User: How does this 72-residue minibinder sit on its target, an archaeal Lrp/AsnC family transcriptional regulator?

Starting design: STADMISIAKSNLAQGRKTRFKLEDLNTGDTYIGDVVEIDKDPDDDDIVILYLKDDESGEVVDYEVDLTDDN

Target: MWLTRNEKKVLKLLLNNAKISDTSIASKLKISSQAVGRIRKKLEEEVIKEYTINLDVSKLGINIFVMCKAKLTSNGKELGKPILEERITKNPNIITFYELIGEEFSYILVAGFKDMQDLKRFFHSEKTQKEIHDYIICKEITPMSTQCILKNNINDLCNNTIDHLGTKTAKPNFYQEDDEVYSQ

Folding the sequences together gives this model.
Amino acid sequence: MWLTRNEKKVLKLLLNNAKISDTSIASKLKISSQAVGRIRKKLEEEVIKEYTINLDVSKLGINIFVMCKAKLTSNGKELGKPILEERITKNPNIITFYELIGEEFSYILVAGFKDMQDLKRFFHSEKTQKEIHDYIICKEITPMSTQCILKNNINDLCNNTIDHLGTKTAKPNFYQEDDEVYSQ
Amino acid sequence: STADMISIAKSNLAQGRKTRFKLEDLNTGDTYIGDVVEIDKDPDDDDIVILYLKDDESGEVVDYEVDLTDDN
Repeated sequence: MWLTRNEKKVLKLLLNNAKISDTSIASKLKISSQAVGRIRKKLEEEVIKEYTINLDVSKLGINIFVMCKAKLTSNGKELGKPILEERITKNPNIITFYELIGEEFSYILVAGFKDMQDLKRFFHSEKTQKEIHDYIICKEITPMSTQCILKNNINDLCNNTIDHLGTKTAKPNFYQEDDEVYSQ
Repeated sequence: STADMISIAKSNLAQGRKTRFKLEDLNTGDTYIGDVVEIDKDPDDDDIVILYLKDDESGEVVDYEVDLTDDN
């Protein structure tokens, strides 16, 4: 992927604060707001999937997490991958579901909860048994509080990666069509 | 020189005149022919401009860094 220096700078500014206005970006980069608008549109077409927000989840009362290694049951294997993944990712307590490379039918699962009662319902209720635990088995369950999550974003990696993207460069020459183009 | 061509294109833009370039992408070798739409400076490097060209073939505006110190 190839970006100009201004495209890289705009992308990094948006990654830091997507509410920044085109006018403010234009002032920071000393380019026109129209140019910023073109850059933003291009980035939205090529690399920006969506705009969203990050919340302080502890203020919402989400204070407990578990991480586990998950494996498919016989029922999970029979269900088939597309249906299984849809069913698992529908559960609002599951925040991470990663398939492991090199170990078939194995996943990393992270779930979040308001309190211990919510956690118990996830692991022990009949509803979640039918929706989740009939299809996956959670092993090596490791509890965490919200304060234990020391880093959980990709922005630093993205910023470093943007800096190292190939530069979109060109060499211009006047284009001549026969005769009339240069009859000045 | 590249700097001279960009200076002419800037002057033409300011006067409402067209400038037609052939751009060669230095990474892919692809070429674009069309009218210059806008030229922006890089605030951190006086030797670099961002050239916006309306490509005749696609009708889309392409943008590229152009090094003013590049010798033609």

Expert: Binder strands 1 and 4 pair with the target's backbone along K168 to Y175, while helix 1 and strand 1 cover target P172 and F174. Acidic binder residues meet target R5, K9, R38 and K42. All structures and binding effects here are model predictions, so experiments might show something different.

User: Binder M5, in helix 1, and F21, in strand 1, both lie against target P172, N173 and F174. Do M to F at position 5 and F to W at position 21 make it bind better?

Expert: No, it is predicted to bind worse, so the start remains the working design. The variant cannot be placed reliably on the target. Larger rings may crowd this patch, but neither mutation can be blamed alone.

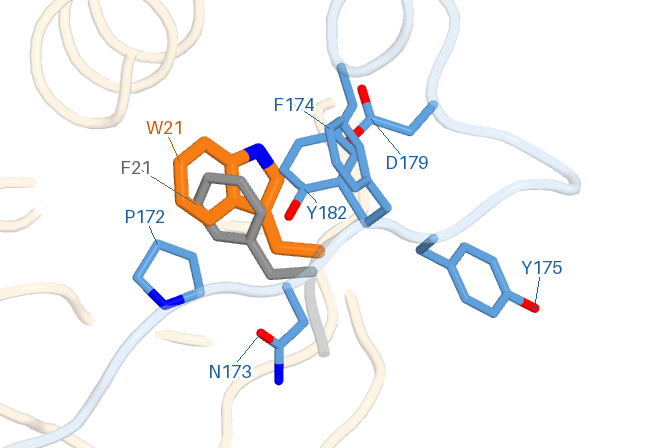
F to W at position 21, old side chain gray and new orange, with target residues including P172, N173 and F174 in blue. Each close-up shows one of several predicted models, with close polar atoms joined by dashes; the text counts only contacts that most of the models share.

User: Binder E65, in strand 4, salt-bridges to target R5, touches T4, T167 and T169, and pairs with the K168 and A170 backbone. Does E to D at position 65 improve complementarity?

Expert: Yes, predicted binding improves, and D65 joins the working design. It keeps those contacts, and binder I48 now meets target R5. The shorter acid may let this region settle closer.

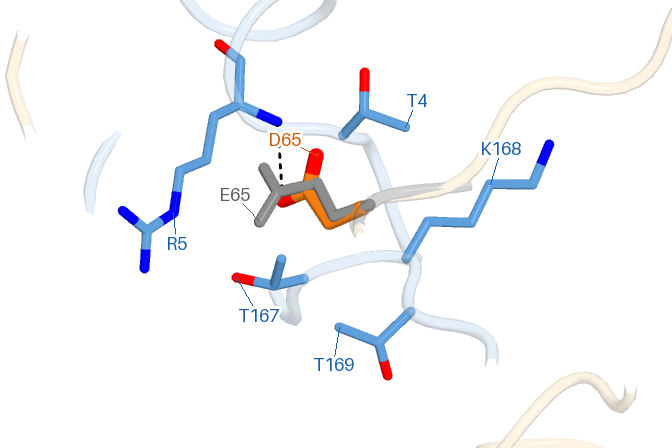
E to D at position 65, beside target T4, R5 and K168.

User: Binder E24, in strand 1, shares a backbone hydrogen bond with target K171. Up, down, or flat: binding after E to I at position 24?

Expert: Flat in the prediction, so E24 stays. Isoleucine makes the same bond, which probably depends little on the side chain.

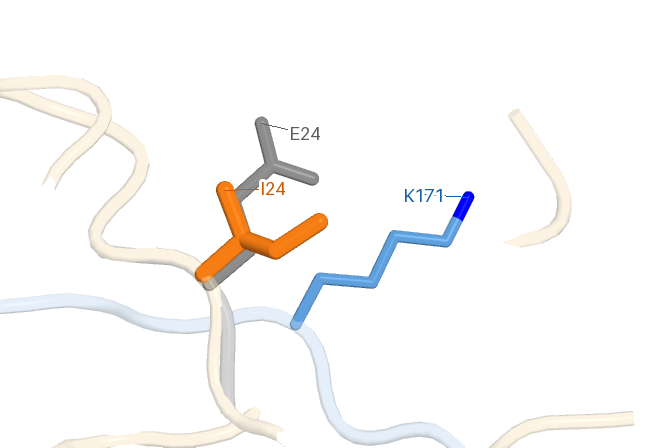
E to I at position 24, beside target K171.

User: Binder I50, in strand 3, rests against target N6. Does I to T at position 50 make it bind better?

Expert: Yes, computed binding goes up, and T50 is kept. Threonine hydrogen-bonds to target N6, whose amide likely suits a hydroxyl better than a hydrocarbon. The gain comes even though binder D65 loses its salt bridge to target R5 and its contact with T169.

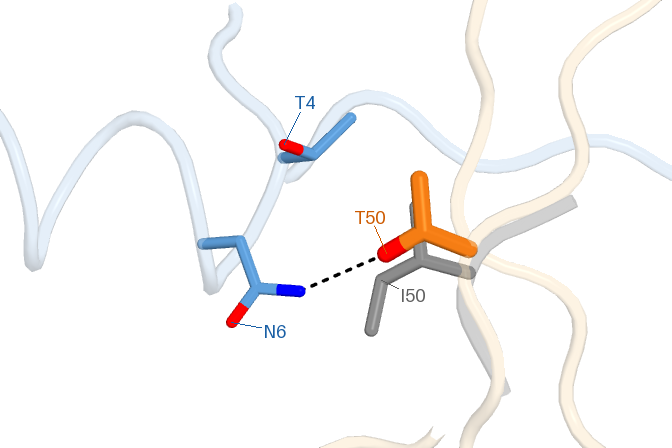
I to T at position 50, beside target T4 and N6.

User: Binder K41, in strand 2, grazes target N6 and I31, and binder loop residue P43 touches target L29. Do K to P at position 41 and P to I at position 43 improve the fit?

Expert: Yes, modelled binding improves, and both carry forward. P41 contacts target I31 and hydrogen-bonds through its backbone to N6. I43 reaches target K9, L29 and K30, and binder D44 settles against K9. Added nonpolar contact plausibly helps, though this variant cannot separate the mutations.

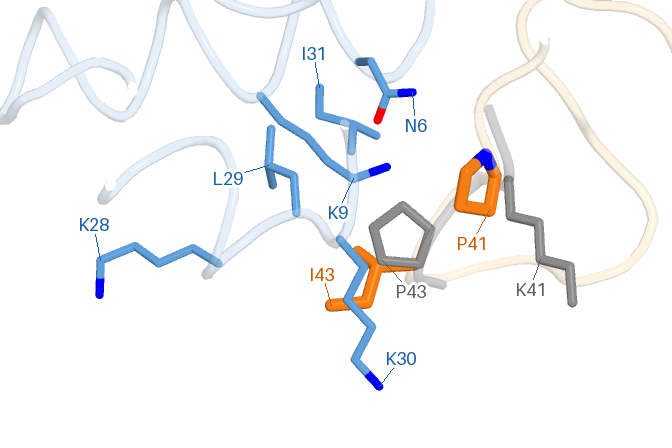
K to P at position 41 and P to I at position 43, near target N6, K9, L29 and I31.

User: Binder K22, in strand 1, pairs with target N173's backbone and leans on Y175. Up, down, or flat after K to L at position 22?

Expert: Predicted flat, so K22 stays. Leucine preserves both contacts, suggesting that lysine's hydrocarbon stem already serves the ring well enough.

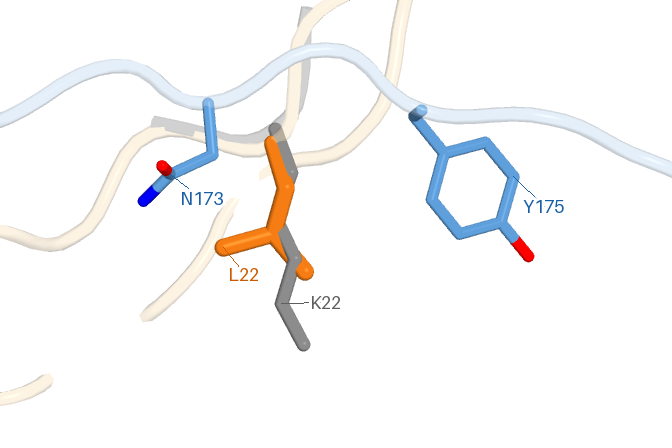
K to L at position 22, beside target N173 and Y175.

User: Binder loop residue D70 only brushes target K171. Does D to L at position 70, together with K to L at position 22, strengthen binding?

Expert: No, expected binding stays about the same, and neither is kept. L22 behaves as before, and L70 lies against target K171. That may be offset by the loss of binder D63's salt bridge to target K42 and binder N72's hydrogen bond to K171.

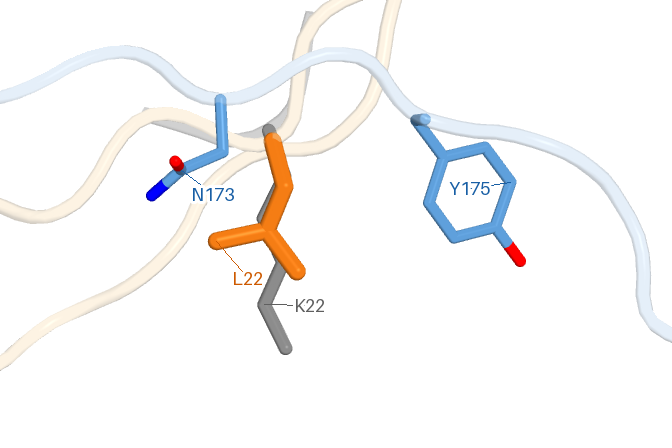
K to L at position 22, with target N173 and Y175.

User: Binder V66, in strand 4, touches target P172. Does V to I at position 66 improve complementarity?

Expert: No, predicted binding is unchanged, so V66 stays. Isoleucine also reaches target A170, apparently adding too little to matter.

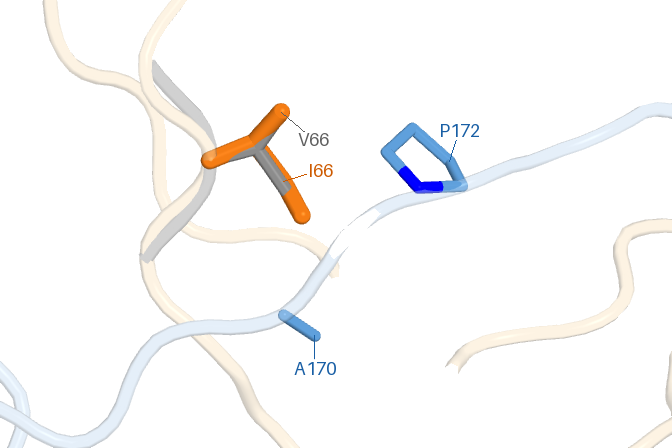
V to I at position 66, beside target A170 and P172.

User: Binder E60, in strand 4, has no lasting target contact. Up, down, or flat after E to D at position 60?

Expert: Flat, as computed, and E60 remains. Aspartate does not engage the target either, while binder N72 trades its hydrogen bond to target K171 for simple contact.

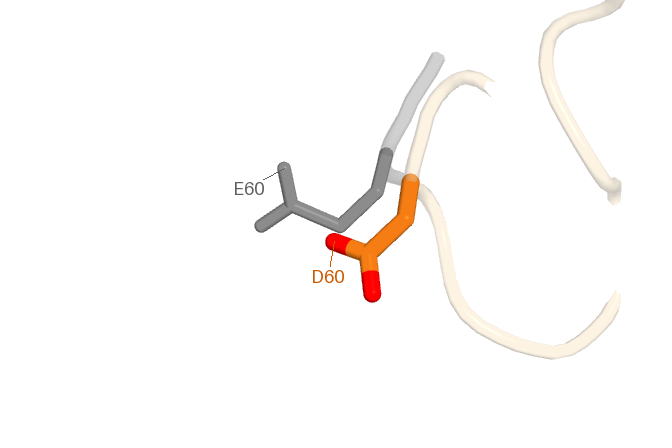
E to D at position 60, with no target residue near enough to draw.

User: Binder D40, in strand 2, touches target I31, and binder Y52, in strand 3, skims target A35, R38 and I39. Do D to E at position 40 and Y to F at position 52 make it bind better?

Expert: Yes, predicted binding goes up, and both enter the working design. E40 contacts target I31, S32 and A35, hydrogen-bonding to S32's side chain and backbone. F52 nestles against target A35, R38 and I39. Binder E38 and V61 gain contact with target A35 and R38 respectively, though binder D63 loses its salt bridge to target K168. Longer reach at 40 and a less polar ring at 52 may suit this target helix, but their separate shares are unknown.

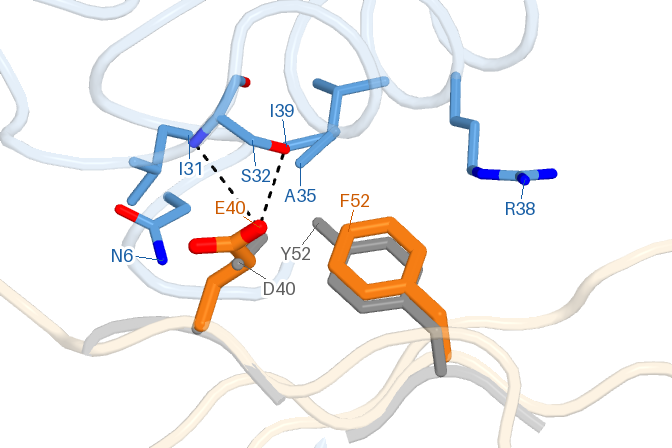
D to E at position 40 and Y to F at position 52, near target S32, A35, R38 and I39.

User: In this working design, binder V66 still touches target P172. Does V to I at position 66 improve the fit here?

Expert: No, modelled binding is unchanged, and valine stays. Isoleucine again reaches target A170, while binder D63 loses its backbone hydrogen bond to target K168. The extra methyl seems dispensable in both settings.

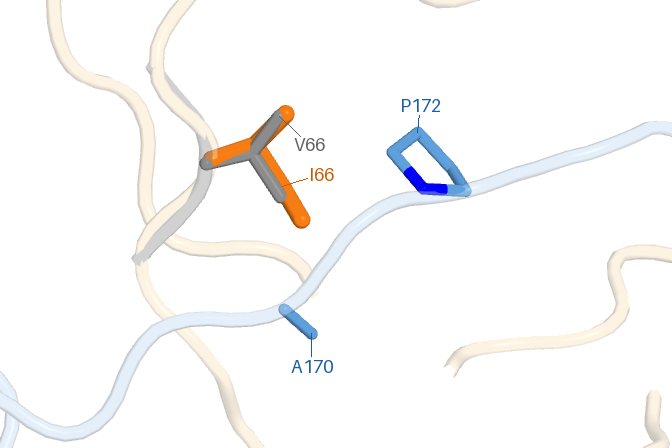
V to I at position 66, with target A170 and P172.

User: Binder I8, in helix 1, touches target F174, while binder loop residue E57 makes no persistent contact. Up, down, or flat after I to V at position 8 and E to A at position 57?

Expert: Flat by prediction, so neither is kept. V8 still meets F174, A57 stays unengaged, and binder L23 gains contact with target A170. A smaller branched residue appears sufficient at 8.

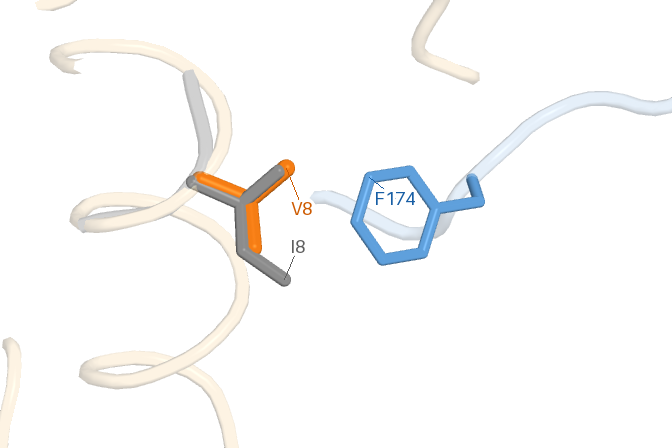
I to V at position 8, beside target F174.

User: Binder L23, in strand 1, sits against target P172. Does L to S at position 23 help binding?

Expert: No, computed binding stays about the same, and L23 remains. Serine still touches P172, but binder M5 and L26 lose contact with target P172 and K171 respectively. Binder N27 shifts its hydrogen bond from target T167 to T169. The contacts don't explain why these losses cost so little.

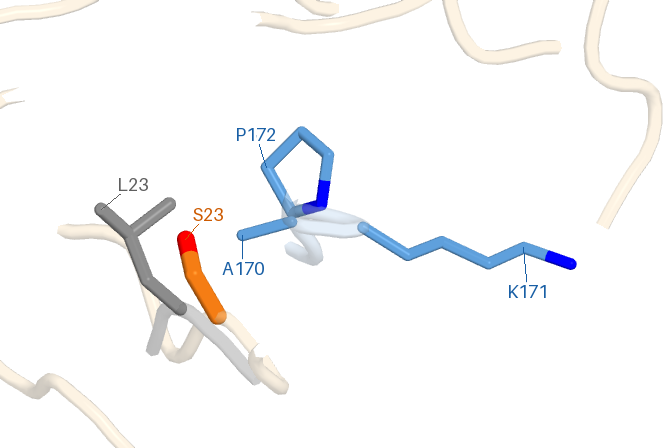
L to S at position 23, beside target A170, K171 and P172.

User: Binder P41 touches target I31 and hydrogen-bonds to N6. Does P to A at position 41 improve complementarity?

Expert: No, predicted binding is unchanged, so P41 stays. Alanine keeps the backbone bond but loses I31. The earlier gain may therefore owe more to binder I43, or to removing K41, than to proline's ring.

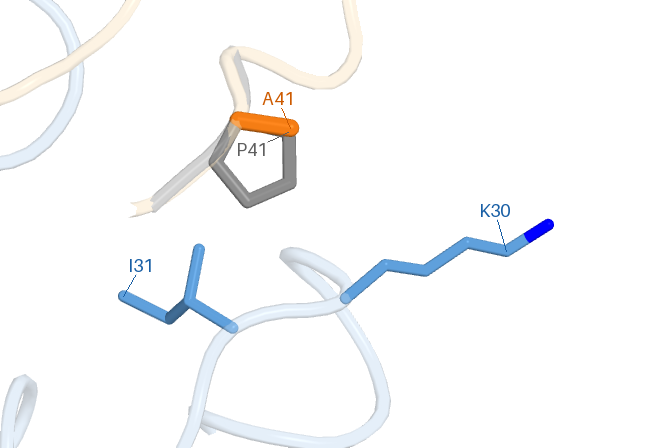
P to A at position 41, beside target K30 and I31.

User: Binder F21 spans target P172, N173 and F174. Up, down, or flat after F to L at position 21?

Expert: Flat in the model, and F21 is retained. Leucine touches only F174, suggesting that nonpolar contact there suffices without an aromatic ring.

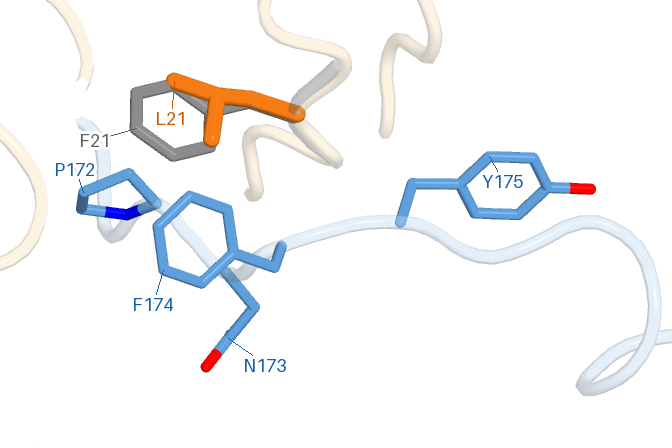
F to L at position 21, beside target P172 through Y175.

User: Binder I8 meets target F174, and binder L51, in strand 3, hardly reaches target P172. Do I to V at position 8 and L to V at position 51 make it bind better?

Expert: No, expected binding stays about the same, and neither carries forward. V8 keeps F174, while V51 loses an apparently unimportant contact. Binder L23 gains target A170, binder D63 hydrogen-bonds to target T4, and binder F21 loses target N173.

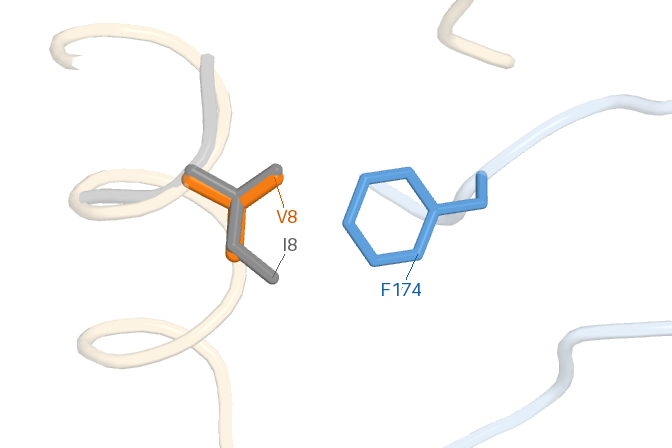
I to V at position 8, with target F174.

User: Binder D63, in strand 4, salt-bridges to target K42 and bonds through its backbone to K168, but sits near the similarly charged E7. Does D to A at position 63 improve the fit?

Expert: No, predicted binding is unchanged, so D63 stays. Alanine only grazes target T4, E7 and K168. Removing the repulsion may balance losing the attractions.

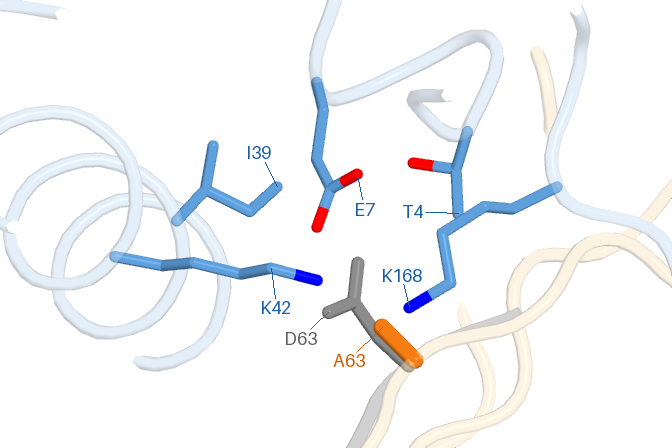
D to A at position 63, near target E7, K42 and K168.

User: Which design comes out best overall?

Expert: The working design carrying E40, P41, I43, T50, F52 and D65. It is predicted to bind far better than the start, with a confidently modelled interface.

Its sequence: STADMISIAKSNLAQGRKTRFKLEDLNTGDTYIGDVVEIEPDIDDDDIVTLFLKDDESGEVVDYDVDLTDDN

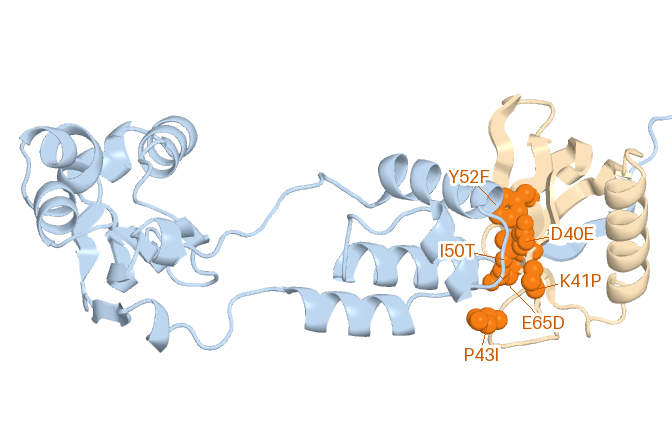
The whole final complex, target pale blue and binder pale orange, with side chains that differ from the start as orange spheres.

User: What does this target want from a binder?

Expert: The predictions favor backbone pairing along target K168 to Y175 through binder positions 20, 22, 24, 26 and 65, with nonpolar residues at 5, 8, 21 and 66 covering target P172 and F174. Modest substitutions there change little, but enlarging 5 and 21 together is best avoided.

The predicted gains lie mainly against the target's N-terminal region. They favor a short acid at binder 65 beside target T4 and R5, and a small hydroxyl side chain at 50 for target N6. On evidence from paired mutations, they also favor a branched nonpolar residue at 43 against target L29, glutamate at 40 reaching target S32, and phenylalanine at 52 against target A35, R38 and I39. Binder acids at 38, 42 and 44 complement target R38, R5 and K9, though no variant tests them.